A proline lodged in a strand, where prolines are uncommon, offered its nonpolar ring at the heart of this site. The target was a nonstructural protein from an unclassified member of the Microviridae, possibly just one domain of it, and the binder was a helical miniprotein of 85 residues.

Target sequence: MIYKIYSIFDAKVEAYLAPIFLRSHGEAIRSFEGAALDEKSQFHRNAEDYTLFHLGEFDDSTALFQMEMIPVPLAKAHEVLARQASAA

Starting binder sequence: SRHLREVRRLRRRLEAGDLSPEELVRVMRRFVAVARRWFRATGKLGRATRKYLDRAEALIEKYADEPAKIYKLFRQLDAYVRINE

All structures and outcomes here were computed, and none was checked by experiment.

The proline was the target's P73, preceded by a loop running through E68, M69, I70 and P71. The binder's third helix lay against this loop and reached the target's F9 and E14. Its fourth helix followed the loop onto the strand, covering P73, A75, K76 and neighbouring F53.

The first step made the binder mutations L24→A, V32→T and K72→E. Against the starting design, this variant won on predicted affinity, and all three were kept. Positions 24 and 32, in the second helix, had no lasting contact with the target. E72, in the fourth, leaned on the target's M69 as the lysine had, but put a negative charge near the target's E68. The binder's Q76 gained contact with M69, while its A48 lost a backbone hydrogen bond to E14. These mixed changes did not explain the gain.

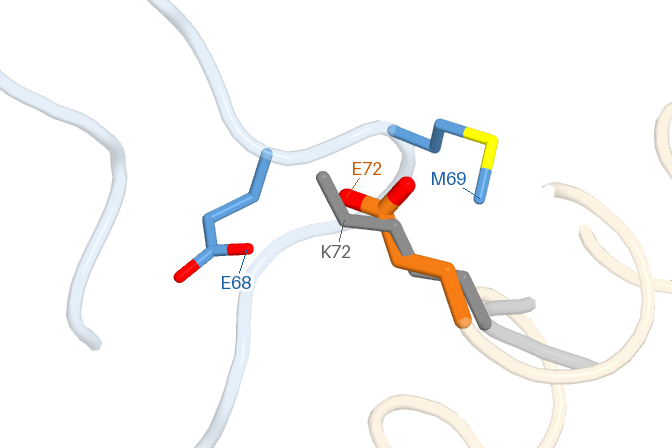
K72→E beside the target's E68 and M69, with the old side chain gray, the new one orange and target residues blue. These views use one predicted model apiece and draw its polar contacts as dashes; the description keeps to bonds found in a majority of the models.

Next came A79→M and I83→R in the fourth helix. In this binder, the pair sharply reduced predicted binding, and no reliable complex emerged. A79 had rested on the target's P73, and I83 on P73, A75 and K76. Methionine may have crowded the proline, or arginine may have suited a nonpolar patch beside a lysine poorly.

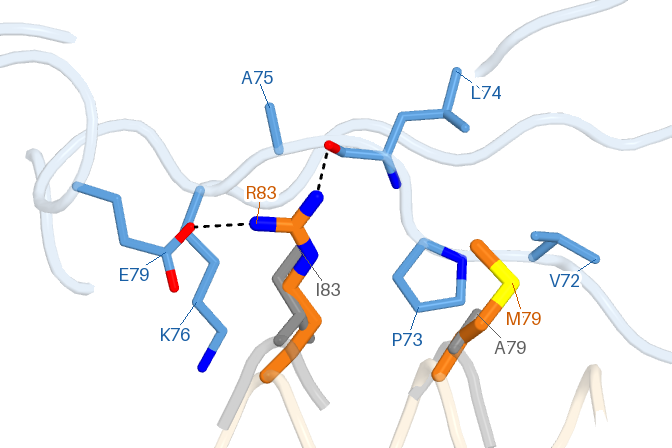
I83→R and A79→M with the target's V72 to K76 and E79.

With L59→P, L73→I and N84→G, the complex was likely far looser than with the best design so far, and its arrangement was uncertain. The binder's L59 had lain against the target's M69 and I70, which L73 only grazed, and N84 had hydrogen-bonded to the target's K76. Proline and glycine both tend to destabilize helices, so damage to the fold was plausible.

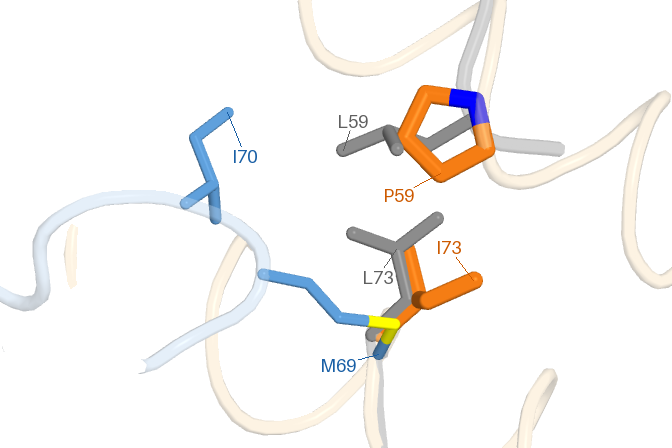
L59→P and L73→I near the target's M69 and I70, with the variant superimposed on the earlier design's pose.

The variant with R5→A and G46→S came out ahead on predicted affinity and became the best design so far. Neither position, one in the first helix and one in the loop before the third, held a contact with the target before or after. Any benefit was presumably indirect, perhaps through a less flexible loop.

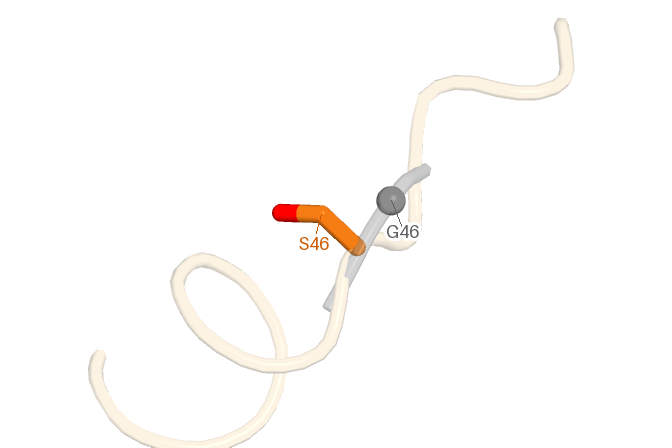
G46→S, with no target residue near enough to be drawn.

Together, Y52→W, Q76→Y and N84→Y greatly weakened modelled binding. The binder's W52 kept the tyrosine's hydrogen bond to the backbone of the target's P71 and its contact with I70, but no longer packed against P71. Y76 lay across the target's M69, I70 and V72 without the glutamine's hydrogen bond to E68, and Y84 traded a hydrogen bond to K76 for simple contact. The binder's A79 also left P73, and I83 left A75. The added bulk apparently did not repay the lost polar bonds and close fit.

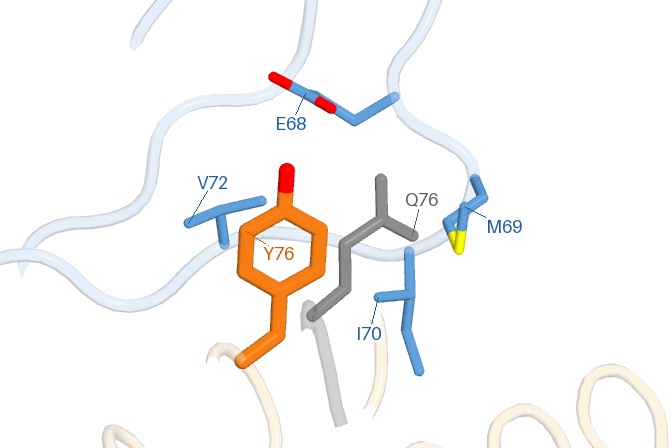
Q76→Y among the target's E68, M69, I70 and V72.

The binder bearing P21→D and I83→A likely formed a much looser complex. Position 21, in the second helix, stayed clear of the target. A83 still touched the target's P73 but fell short of A75 and K76, although the binder's L73 picked up I70. Lost coverage of the strand was the visible cost, but an effect of D21 on the fold could not be excluded.

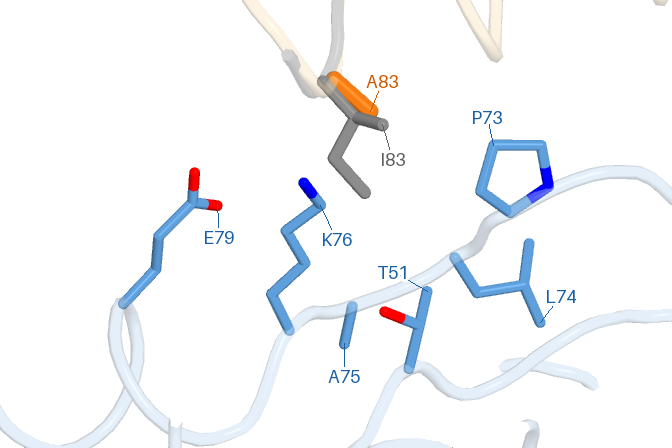
I83→A opposite the target's T51, P73 to K76 and E79.

Against the best design so far, A48→W, L59→V and Y80→F lost on predicted affinity. In the third helix, W48 added the target's F53 to the alanine's contact with F9, while V59 kept M69 and gave up I70. The binder's L73 settled against both M69 and I70. In the fourth helix, F80 held P73 but lost F53, so the tryptophan may merely have displaced another ring.

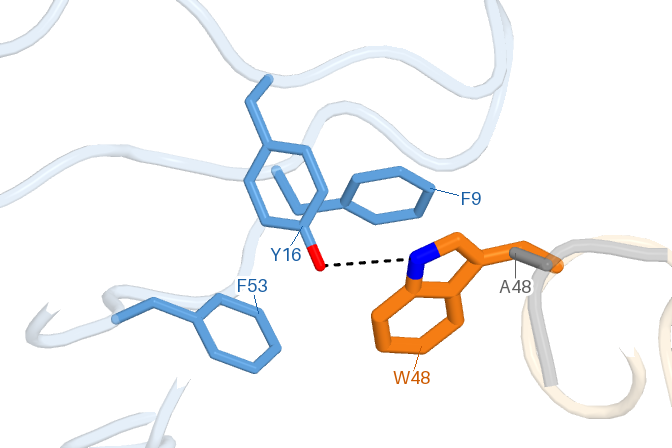
A48→W beside the target's F9, Y16 and F53.

Combining A56→L with A79→M cut predicted binding severely and left no dependable pose. The binder's A56 had just brushed the target's I70, and A79 had sat on P73. Both alanines probably occupied spaces too tight for long side chains. M79 had now featured in two large losses, though never alone.

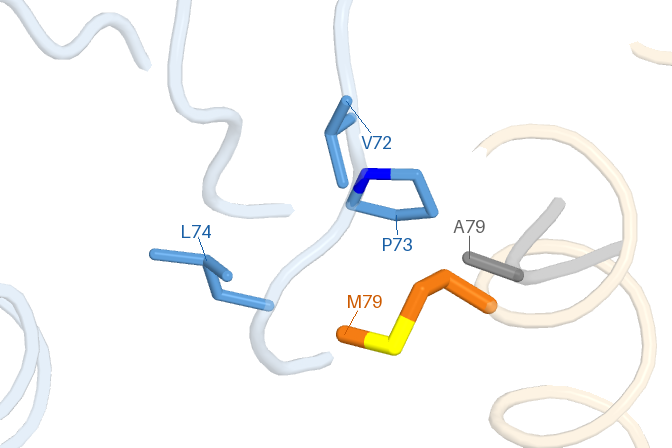
A79→M next to the target's V72, P73 and L74.

With R47→K and Y80→V, the complex was expected to be far looser, and it could not be placed with confidence. The binder's R47 had formed a salt bridge with the target's E14, and Y80 had spanned F53 and P73. Lysine preserved the charge, so suspicion fell more on valine, which is short and poorly suited to helices.

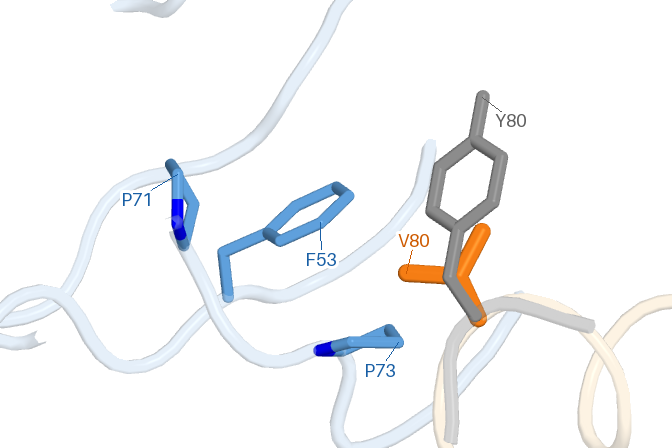
Y80→V facing the target's F53, P71 and P73.

The R8→E and L59→A variant won on computed affinity, and both mutations were carried forward. Position 8, in the first helix, remained away from the interface. A59 only skimmed the target's M69, where leucine had covered M69 and I70, and the binder's L73 now engaged both. Shrinking position 59 may have let the fourth helix settle onto the loop. The same shift had accompanied V59 in a losing variant, however, so it was no guarantee, and E8 may have contributed.

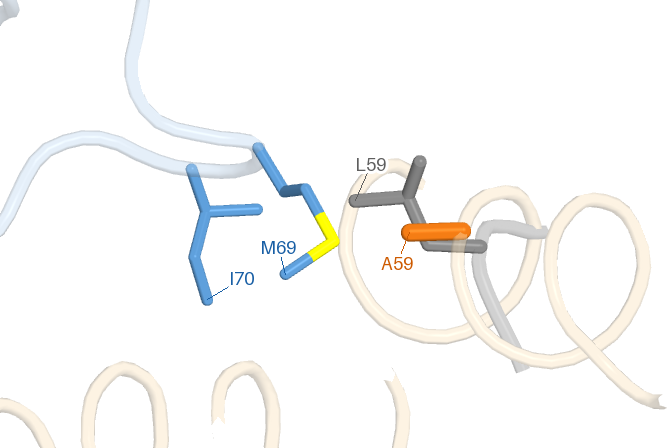
L59→A near the target's M69 and I70.

In this updated binder, V34→A with I83→F reduced predicted binding. Position 34, in the second helix, was off the interface with either residue. F83 retained the isoleucine's partners, reached the target's T51 and L74, and added a backbone hydrogen bond to K76. These richer contacts did not account for the decline.

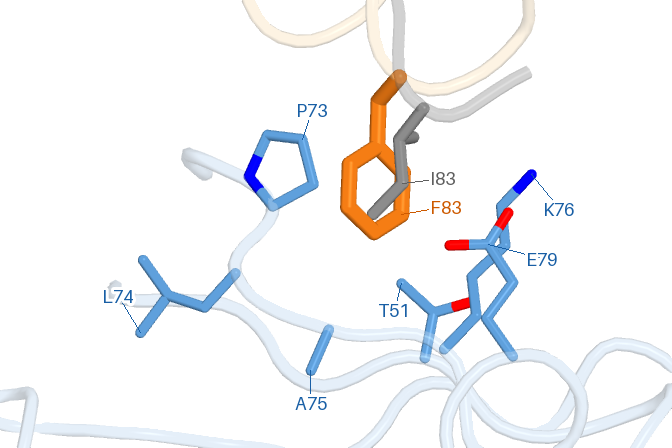
I83→F against the target's T51, P73 to K76 and E79.

Pairing Q76→N with I83→F also gave a complex likely looser than with the best design so far. The binder's N76 preserved the hydrogen bond to the target's E68 and the contacts with I70 and V72, while F83 again spread onto T51 and L74. Phenylalanine was common to both losses, suggesting that it fitted less well than isoleucine despite touching more.

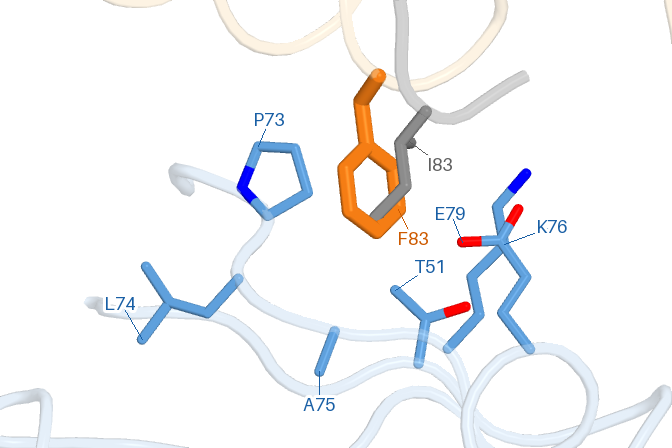
I83→F, from the variant also bearing Q76→N, with the target's T51, P73 to K76 and E79.

The Y52→Q and Y80→M variant lost heavily on predicted affinity. The binder's Q52 touched the target's P71 but gave up I70 and the hydrogen bond to the P71 backbone. M80 kept P73 and lost F53. The binder's Q76 found new hydrogen bonds to the backbone of M69 and I70, which apparently could not replace two broad rings.

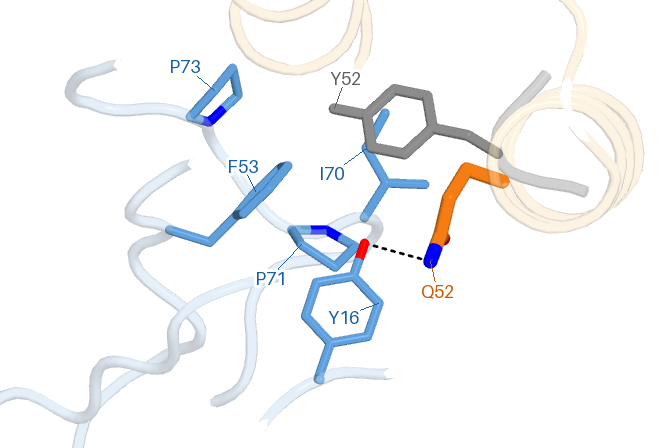
Y52→Q with the target's Y16, F53, I70, P71 and P73.

The mutations R47→N and I83→W strongly reduced modelled binding. The binder's N47 stayed against the target's E14 and hydrogen-bonded to it, but lacked a complementary charge. W83 added the target's L74 to the isoleucine's contacts. Either the missing charge or the oversized ring could have been responsible.

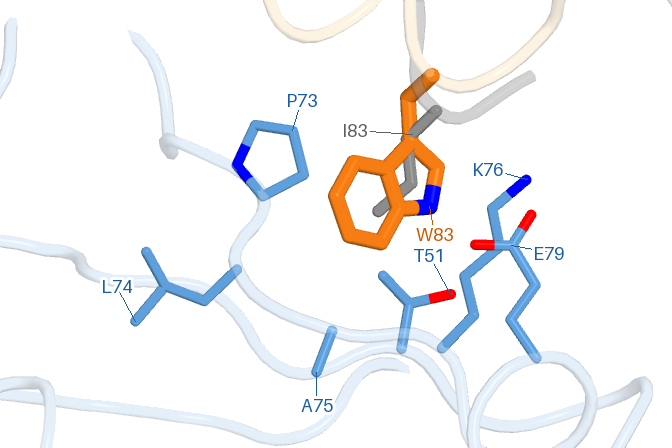
I83→W over the target's T51, P73 to K76 and E79.

With L73→K and N84→D, the complex was likely much looser, and no trustworthy pose was found. The binder's L73 had covered the target's M69 and I70, a greasy surface on which a charged lysine would be costly to bury. Aspartate might have paired with the target's K76, to which N84 had hydrogen-bonded, so the lysine seemed the likelier cause.

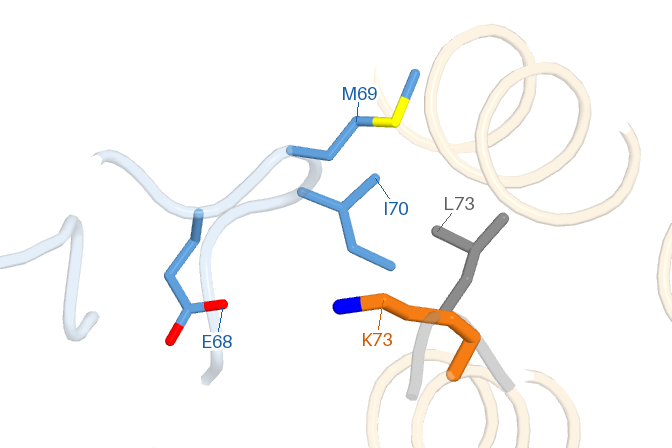
L73→K beside the target's E68, M69 and I70.

Against the best design so far, W38→F, Y80→F and I83→A fell behind on predicted affinity. Position 38, in the second helix, made no lasting target contact either way. F80 kept both F53 and P73 this time, and the binder's A48 met the target's E14, regaining its backbone hydrogen bond. A83 again lost the target's A75 and K76, the clearest cost at the interface.

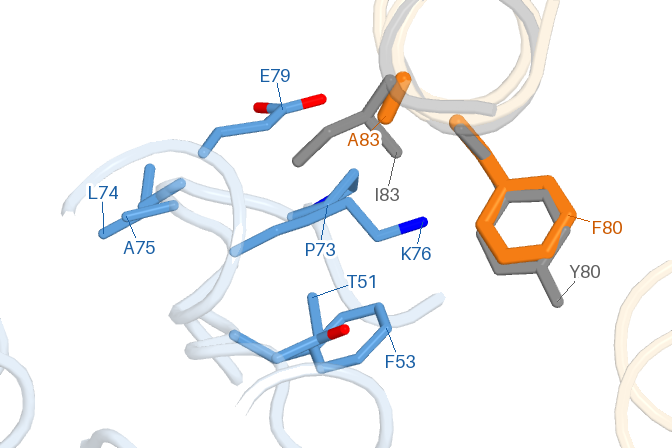
I83→A and Y80→F with the target's T51, F53, P73 to K76 and E79.

The best design overall carried R5→A, R8→E, L24→A, V32→T, G46→S, L59→A and K72→E. It was predicted to bind far better than the starting design, with a confidently modelled interface.

Final binder sequence: SRHLAEVERLRRRLEAGDLSPEEAVRVMRRFTAVARRWFRATGKLSRATRKYLDRAEAAIEKYADEPAKIYELFRQLDAYVRINE

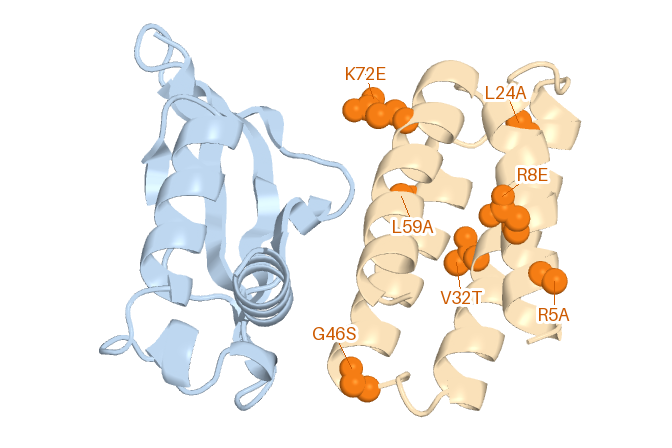
The final complex, with the target pale blue, the binder pale orange and side chains that differ from the start as orange spheres.

Because mutations always came in groups, the preferences at single positions remained inferences. Along the target's strand, the predictions favored a small alanine at binder position 79 against P73, a tyrosine at 80 bridging P73 and F53, and a medium-sized nonpolar isoleucine at 83 reaching A75 and K76. On the loop, they favored Y52 against I70 and P71, with its hydrogen bond to the backbone, and a nonpolar L73 on M69 and I70, with small residues at 56 and 59. Around the edges, they favored the binder's Q76 and N84 hydrogen-bonding to the target's E68 and K76, R47 by E14, and A48 on F9. The changes to avoid, by these predictions, were extra bulk at 56, 79 or 83, truncation at 83, loss of the rings at 52 and 80, charge on the nonpolar patches, and helix-breaking residues in the two binding helices.